Engineer: Which surface of the target does this nanobody cover? The target is a predicted nucleotidyltransferase from Geotoga petraea.

Target: MNKNIKNEIEKITNKIKDTENIKKIYLFGSYAYGNPNINSDIDLCIISDGNKRKIEIMNDIREKIGYSIDYPLDIIVYKPEEFIERANSKTSLENKISNNGVVIYEKRAS

Starting nanobody: QVQLVESGGGLVQPGGSLRLSCAASGFPLFRYAMTWVRQAPGKGPEWIATIDVFGDIDYDDSTKGRFTISRDNAKNTLYLQMTSLKPEDTALYYCAKAQSLVDPGDTDYLLYRGPGTQVTVSS

The predicted pose of the binder on its target:
């Protein structure tokens, strides 16, 4: 992996890992299991067990990340139960993420 | 269920070699940053090496050049090859699944560790 991309992912993760009841963050797409190029998105799947609506969680996460990101960033937010349910379909994106995604953050069990 | 089981420890003479194994079950280890940590009696945990989710490896300076971390994804097993062992390497060695790809030297970010395998370096 390109060191600049790795550093960018680490910076993003550190900014958000302690917010919005985030339980797990997957990296998916070309940087996880594909062939990325200069125009490839950083694709993050964020599992959040908070009470807010997913759109509110997304907005808060993007605000905390800010606009200093050097790479295109795609974020999808799921509640834990929703992600598990969608991942049951063997052709779904969620199944691909669950089976081939790279876990870049997982909250320690309390 | 997540489980890590270390093996390969034992008594060895100074200058000797050992290969430690960490068999993982319940999760594919290549999807997490995996780390080796050691702890001698009466001391805090001491980070040794990490192989991250991107395959990048970092070592602590005290063991660099003598210890090699590796993994076999087909066997779901992490290894630590140790050479030129010294009495000060005597410790309980355990593998751990890290919380994130954050700085590998920070043992406070470990999600789960195994029970460890004892390495004793003595004449």
């Amino acid at each position: 992996m390109n060191k600049n991309i790795k550093n960018e992912i680490e910076k993003i993760t550190n900014k958000i890992k302690d917010t919005e009841n985030i339980k797990k963050i997957y990296l998916f797409g070309s940087y996880a299991y594909g062939n990325p190029n200069i125009n490839s998105d950083i694709d993050l799947c964020i599992i959040s067990d908070g009470n807010k609506r997913k759109i509110e969680i997304m907005n808060d996460i993007r605000e905390k990340i800010g606009y200093s990101i050097d790479y295109p960033l795609d974020i999808i937010v799921y509640k834990p139960e929703e992600f598990i349910e969608r991942a049951n379909s063997k052709t779904s994106l969620e199944n691909k993420i669950s089976n081939n995604g790279v876990v870049i953050y997982e909250k320690r069990a309390s | 269920q997540v489980q890590l089981v270390e093996s390969g420890g034992g008594l060895v003479q100074p200058g000797g070699s050992l290969r430690l194994s960490c068999a993982a079950s319940g999760f594919p280890l290549f999807r997490y940053a995996m780390t080796w940590v050691r702890q001698a009696p009466g001391k805090g945990p001491e980070w040794i090496a990490t192989i991250d989710v991107f395959g990048d490896i970092d070592y602590d300076d005290s063991t660099k050049g003598r210890f090699t971390i590796s993994r076999d994804n087909a066997k779901n097993t992490l290894y630590l090859q140790m050479t030129s062992l010294k009495p000060e390497d005597t410790a309980l060695y355990y593998c751990a699944k890290a919380q994130s790809l954050v700085d590998p030297g920070d043992t406070d970010y470990l999600l789960y560790r195994g029970p460890g395998t004892q390495v004793t370096v003595s004449s």

Analyst: It covers strands near the target's C-terminus and the neighbouring N-terminal helix. Every structure and binding effect here is a computed estimate, and none is measured. Numbering is sequential along each chain, with no antibody scheme.

Engineer: Binder Tyr32 lies against target Val103 and hydrogen-bonds to Glu106, binder Asp52 forms a salt bridge with target Lys6, and binder Ser100 has no steady partner. What does Tyr32Arg + Asp52Thr + Ser100Arg do to binding?

Analyst: Predicted binding weakens, and no reliable pose emerges. Losing the ring or the salt bridge could be responsible.

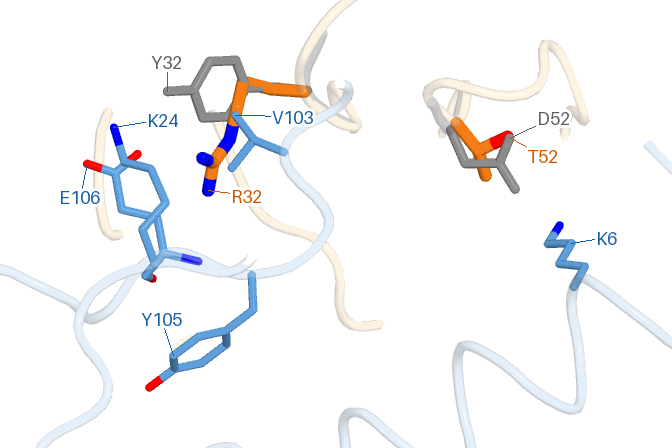
Tyr32Arg + Asp52Thr overlaid on the earlier pose, with old side chains gray, new ones orange, and target residues, including Lys6, Val103 and Glu106, blue. These views use one predicted model apiece and draw its polar contacts as dashes; the discussion ignores those that don't recur across predictions.

Engineer: Binder Val53 rests on target Val102, binder Tyr109 grazes target Lys17 and Arg108, and binder Leu110 hydrogen-bonds through its backbone to that arginine. Would Val53Thr + Tyr109Arg + Leu110Ala be an upgrade?

Analyst: No, a predicted downgrade, with the placement uncertain. Threonine may be too polar for a valine contact, or the new arginine may repel its basic neighbours.

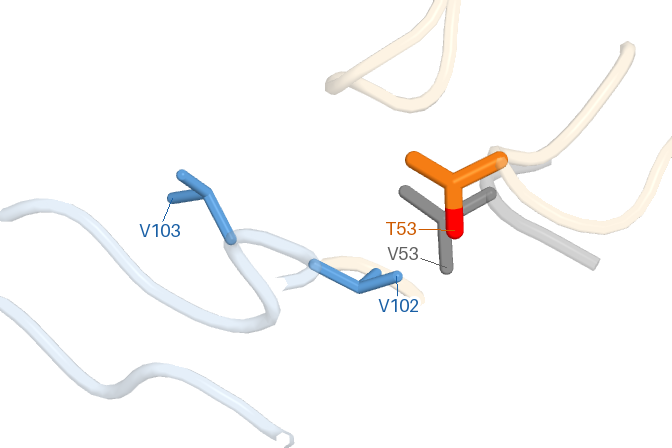
Val53Thr beside target Val102 and Val103.

Engineer: Is Tyr32Leu + Val53Phe + Gln99Val a better binder? The original residues touch target Val103 and Glu106, Val102, and Tyr105, respectively.

Analyst: No, it is modelled as poorer and docks unconvincingly. All three reshape contacts along one target strand, so none can be singled out.

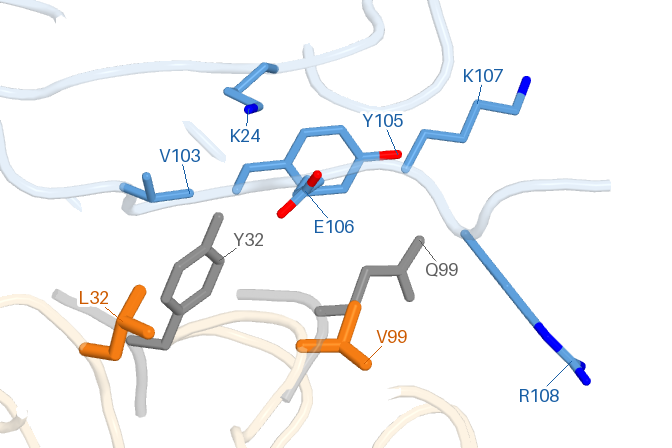
Gln99Val + Tyr32Leu near target Val103, Tyr105 and Glu106.

Engineer: In CDR3, Leu101 sits against target Glu10 and Ile104. What follows from Leu101Gly?

Analyst: Predicted binding strengthens, making this the best design so far. Glycine forms a backbone-to-backbone hydrogen bond with target Ile104, perhaps because its flexibility lets the loop meet the strand. That apparently outweighs losing binder Lys97's salt bridge to target Glu106 and bringing binder Asp103 against the like-charged target Glu10.

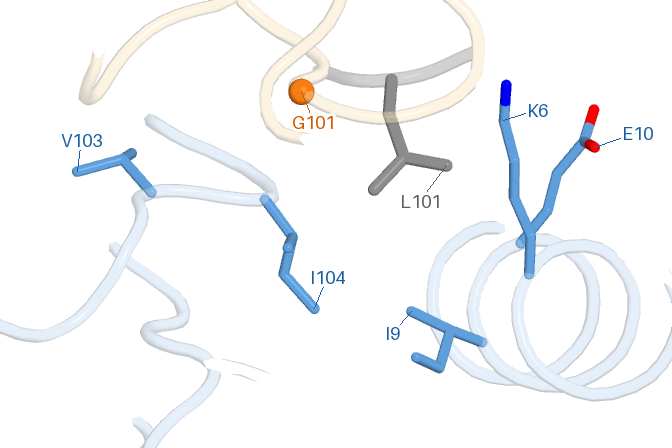
Leu101Gly beside target Glu10 and Ile104.

Engineer: Suppose Asp52Gln is added, replacing the CDR2 acid paired with target Lys6. Is that an upgrade?

Analyst: No, a large predicted downgrade, without a dependable pose. Glutamine is longer and neutral, which suggests the lysine needs a well-placed negative charge.

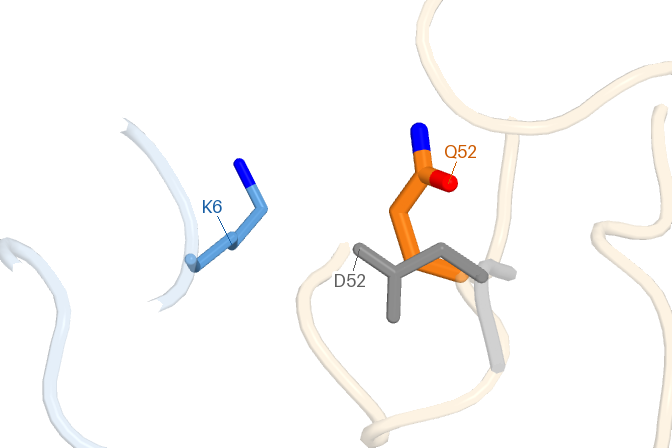
Asp52Gln beside target Lys6.

Engineer: Binder Phe54 nestles among target Met1, Lys6 and Leu27. Binder Gln99 touches target Tyr105 and hydrogen-bonds to Glu106's backbone, while binder Leu110's backbone holds target Arg108. Does Phe54Tyr + Gln99Phe + Leu110Gln bind better?

Analyst: No, it is predicted to be far poorer, and its position is unresolved. Phenylalanine cannot make glutamine's side-chain hydrogen bond, and tyrosine's hydroxyl may suit the largely nonpolar pocket badly.

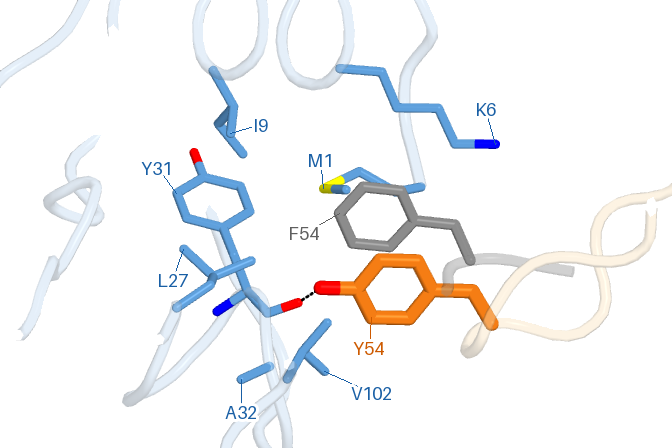
Phe54Tyr among target Met1, Lys6, Ile9 and Leu27.

Engineer: What is the effect of Asp52Gln + Gln99Trp + Asp103Glu? The old residues meet target Lys6, Tyr105 and Glu106, and Glu10, respectively.

Analyst: Computed binding becomes much weaker, with no trustworthy pose. Asp52Gln is very damaging alone, so this says little about the other two.

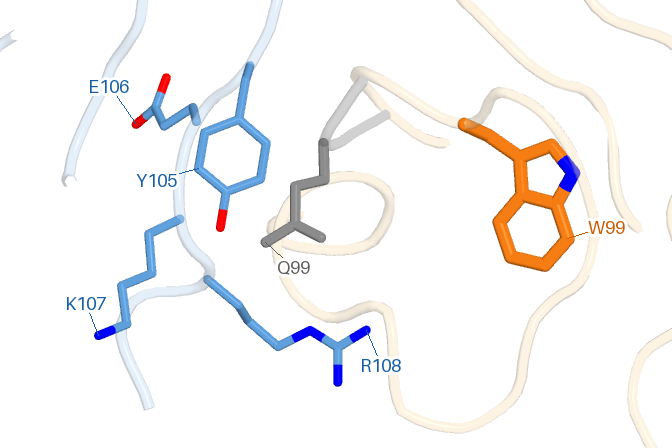
Gln99Trp overlaid on the earlier pose, near target Tyr105 and Glu106.

Engineer: In CDR1, Arg31 hydrogen-bonds to the backbone of target Ser98 and Gly101, and its own backbone pairs with target Val103. Would Arg31Ser be an upgrade?

Analyst: No, a steep downgrade in the prediction, which finds no secure placement. Serine is probably too short to reach those backbone groups.

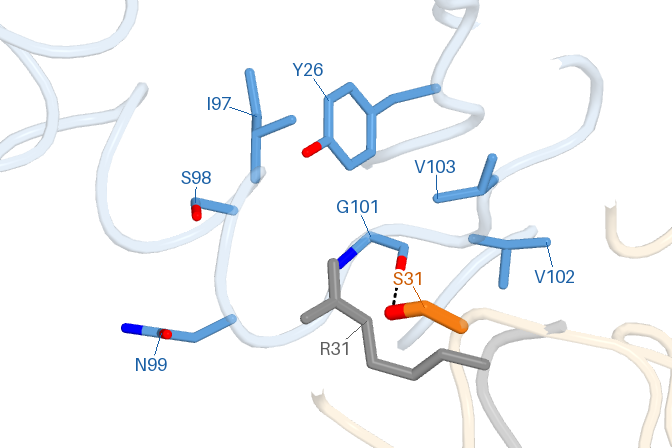
Arg31Ser near target Ser98, Gly101 and Val103.

Engineer: Does Arg31Gln, replacing the same hydrogen-bonding arginine, give a better binder?

Analyst: Yes, a far better predicted binder, and with Leu101Gly it becomes the best design so far. Glutamine keeps those hydrogen bonds, while binder Phe30 and Tyr32 gain packing against target Asn100 and Glu106, respectively. It plausibly offers enough reach without arginine's bulk and charge.

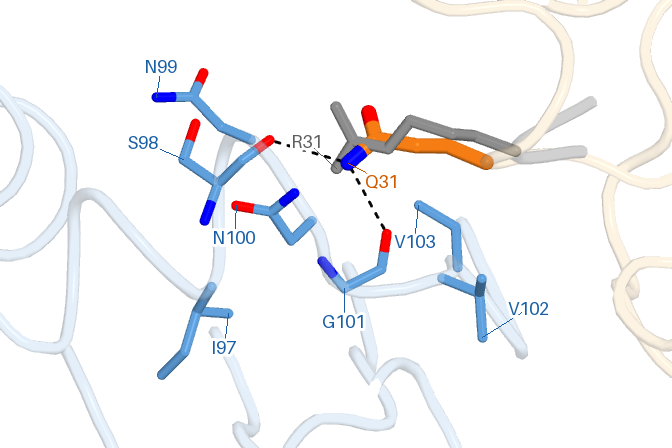
Arg31Gln near target Ser98, Asn100, Gly101 and Val103.

Engineer: Binder Val53 touches target Val102, binder Gln99 holds target Tyr105 and Glu106, and binder Ser100 skims target Ile104 and Tyr105. How does Val53Leu + Gln99Tyr + Ser100Trp affect binding?

Analyst: It is expected to weaken greatly. The tryptophan reaches target Lys6, Ile9, Glu10 and Ile104, and the leucine adds Ile104. However, binder positions 99 and 101 lose their backbone pairing, and binder Val102 leaves target Glu10 and Ile104. The added bulk may pry CDR3 off the strand.

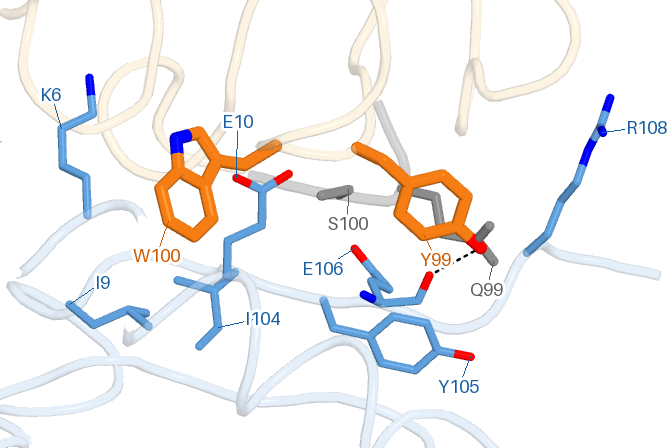
Gln99Tyr + Ser100Trp near target Glu10, Ile104 and Tyr105.

Engineer: Binder Ala98 has no lasting target contact. Would Ala98Arg be an upgrade?

Analyst: No, a modelled downgrade. Arginine finds no partner either. Binder Ser100 gains contact with target Ile104, but binder Gln99 and Gly101 lose their backbone pairing, suggesting an indirect change in loop shape.

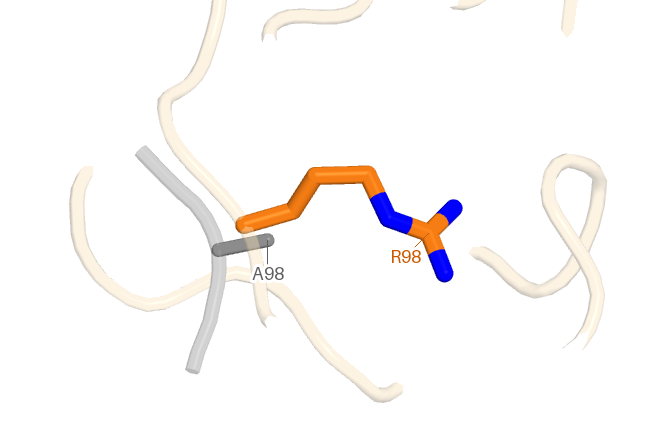
Ala98Arg, with no target residue close enough to draw.

Engineer: Binder Tyr32 lies against target Val103 and Glu106, hydrogen-bonding to the latter. Is the Tyr32Phe version better?

Analyst: No, it is a poorer predicted binder. The ring still meets Val103 but loses Glu106, so the hydroxyl probably secures that contact.

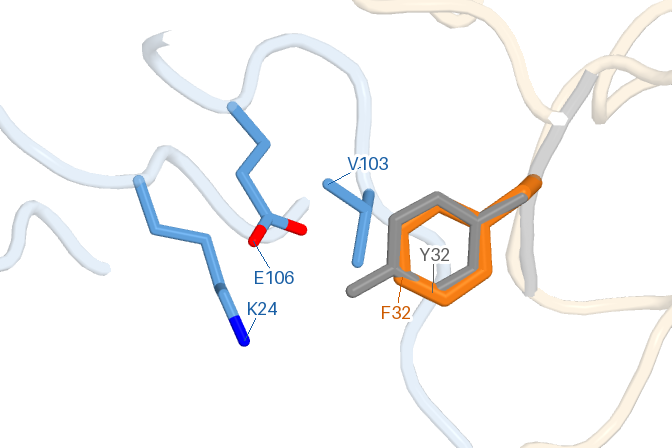
Tyr32Phe beside target Lys24, Val103 and Glu106.

Engineer: Binder Phe30 leans on target Asn100. What consequence does Phe30Leu have?

Analyst: Predicted binding falls sharply. Leucine only brushes target Val102, and binder Tyr32 loses its packing against target Glu106, although binder Gln31 gains a hydrogen bond to target Asn99's backbone. The flat ring may help seat CDR1.

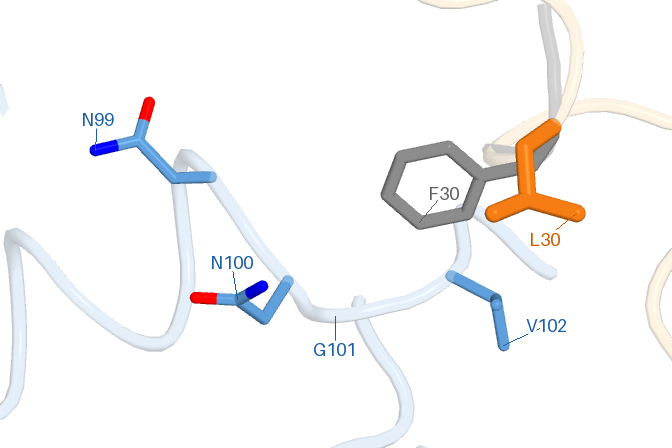
Phe30Leu near target Asn99, Asn100 and Val102.

Engineer: The backbone of binder Asp108 hydrogen-bonds to target Arg108. Would swapping in Asp108Pro be an upgrade?

Analyst: No, a large computed downgrade. That bond disappears, along with the backbone pairing at binder positions 99 and 101, though binder Tyr109 now meets the arginine. Proline's rigidity probably distorts the wider loop.

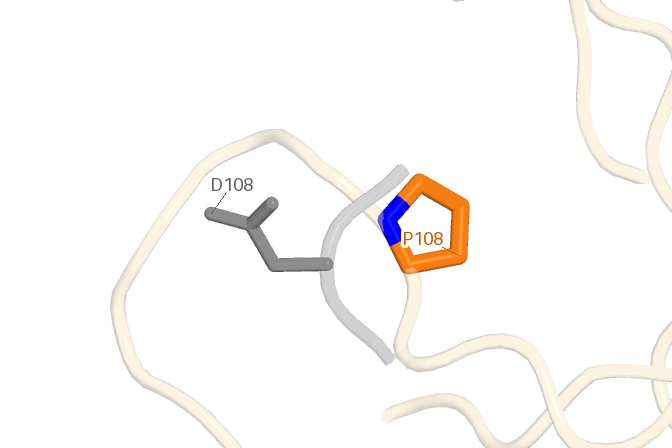
Asp108Pro with the old binder overlaid on the new pose and no target residue close enough to draw.

Engineer: Binder Gly101 pairs with the backbone of target Ile104. Does Gly101Ser make a better binder?

Analyst: No, a poorer one in the prediction. Serine touches target Glu10, but backbone pairing is lost here and at binder Gln99, as is binder Val102's packing. A small side chain seems to disrupt the arrangement while offering little in return.

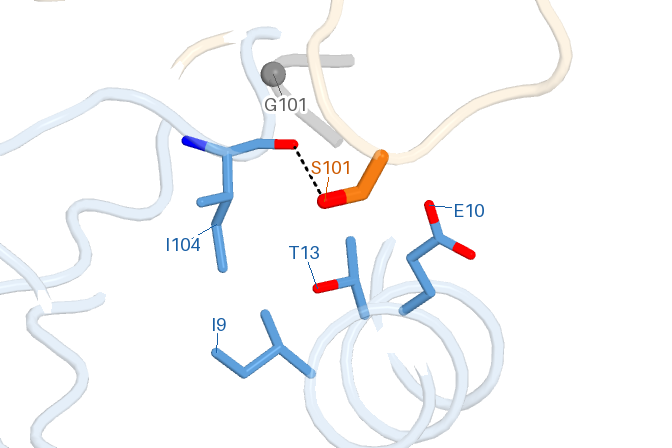
Gly101Ser near target Glu10 and Ile104, with the old binder overlaid on the new pose.

Engineer: Binder Leu29 and Thr107 have no steady contacts, and binder Gly101 has that bond to target Ile104. What does Leu29Ile + Gly101Phe + Thr107Ile do?

Analyst: Predicted binding strengthens, and all three are kept. Phenylalanine trades the backbone bond for packing against target Ile9, Glu10, Thr13 and Ile104. Binder Ile107's backbone hydrogen-bonds to target Arg108, while binder Ile29 still lacks a partner. Binder Lys97 regains its salt bridge, though Gln99's backbone pairing and binder Val102's packing go. The ring may bridge helix and strand better than leucine or serine, but its contribution is not isolated.

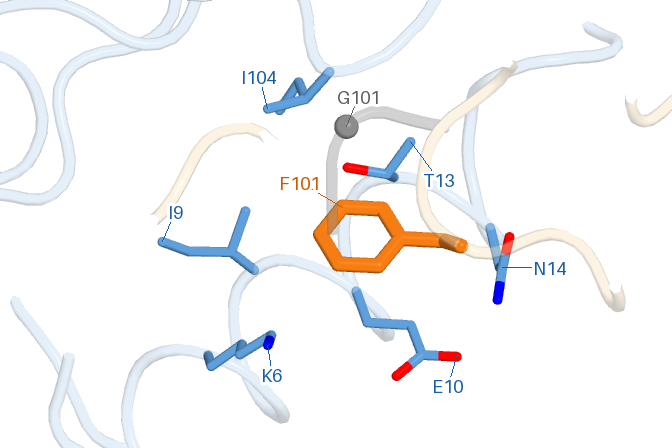
Gly101Phe near target Ile9, Glu10, Thr13 and Ile104, with the old binder overlaid on the new pose.

Engineer: Which design is best overall?

Analyst: Leu29Ile + Arg31Gln + Leu101Phe + Thr107Ile, which has a confidently modelled interface and far better predicted binding than the start.

Its sequence: QVQLVESGGGLVQPGGSLRLSCAASGFPIFQYAMTWVRQAPGKGPEWIATIDVFGDIDYDDSTKGRFTISRDNAKNTLYLQMTSLKPEDTALYYCAKAQSFVDPGDIDYLLYRGPGTQVTVSS

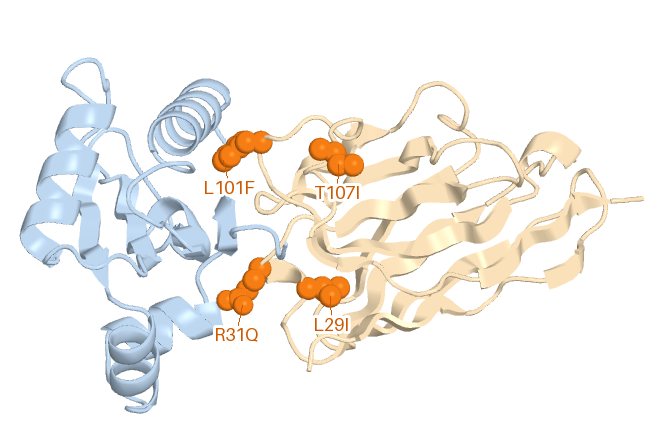
The whole final complex, target pale blue and binder pale orange, with side chains that differ from the start as orange spheres.

Engineer: What does this target want from a binder?

Analyst: In CDR1, the predictions favor an aromatic ring at 30, glutamine at 31 to reach the target backbone, and tyrosine at 32 for target Glu106. In CDR2, they favor Asp52 against target Lys6. Binder Asp56 shares that lysine, and Val53 and Phe54 supply nonpolar packing, though none of these three is varied alone.

In CDR3, the favored designs keep Gln99 along the strand and backbone hydrogen bonds to target Arg108. Position 101 takes glycine for backbone pairing or, alongside Ile29 and Ile107, phenylalanine for broad packing. The predictions discourage serine at 31 or 101, a neutral residue at 52, arginine at 98, proline at 108, and combined bulk at 53, 99 and 100.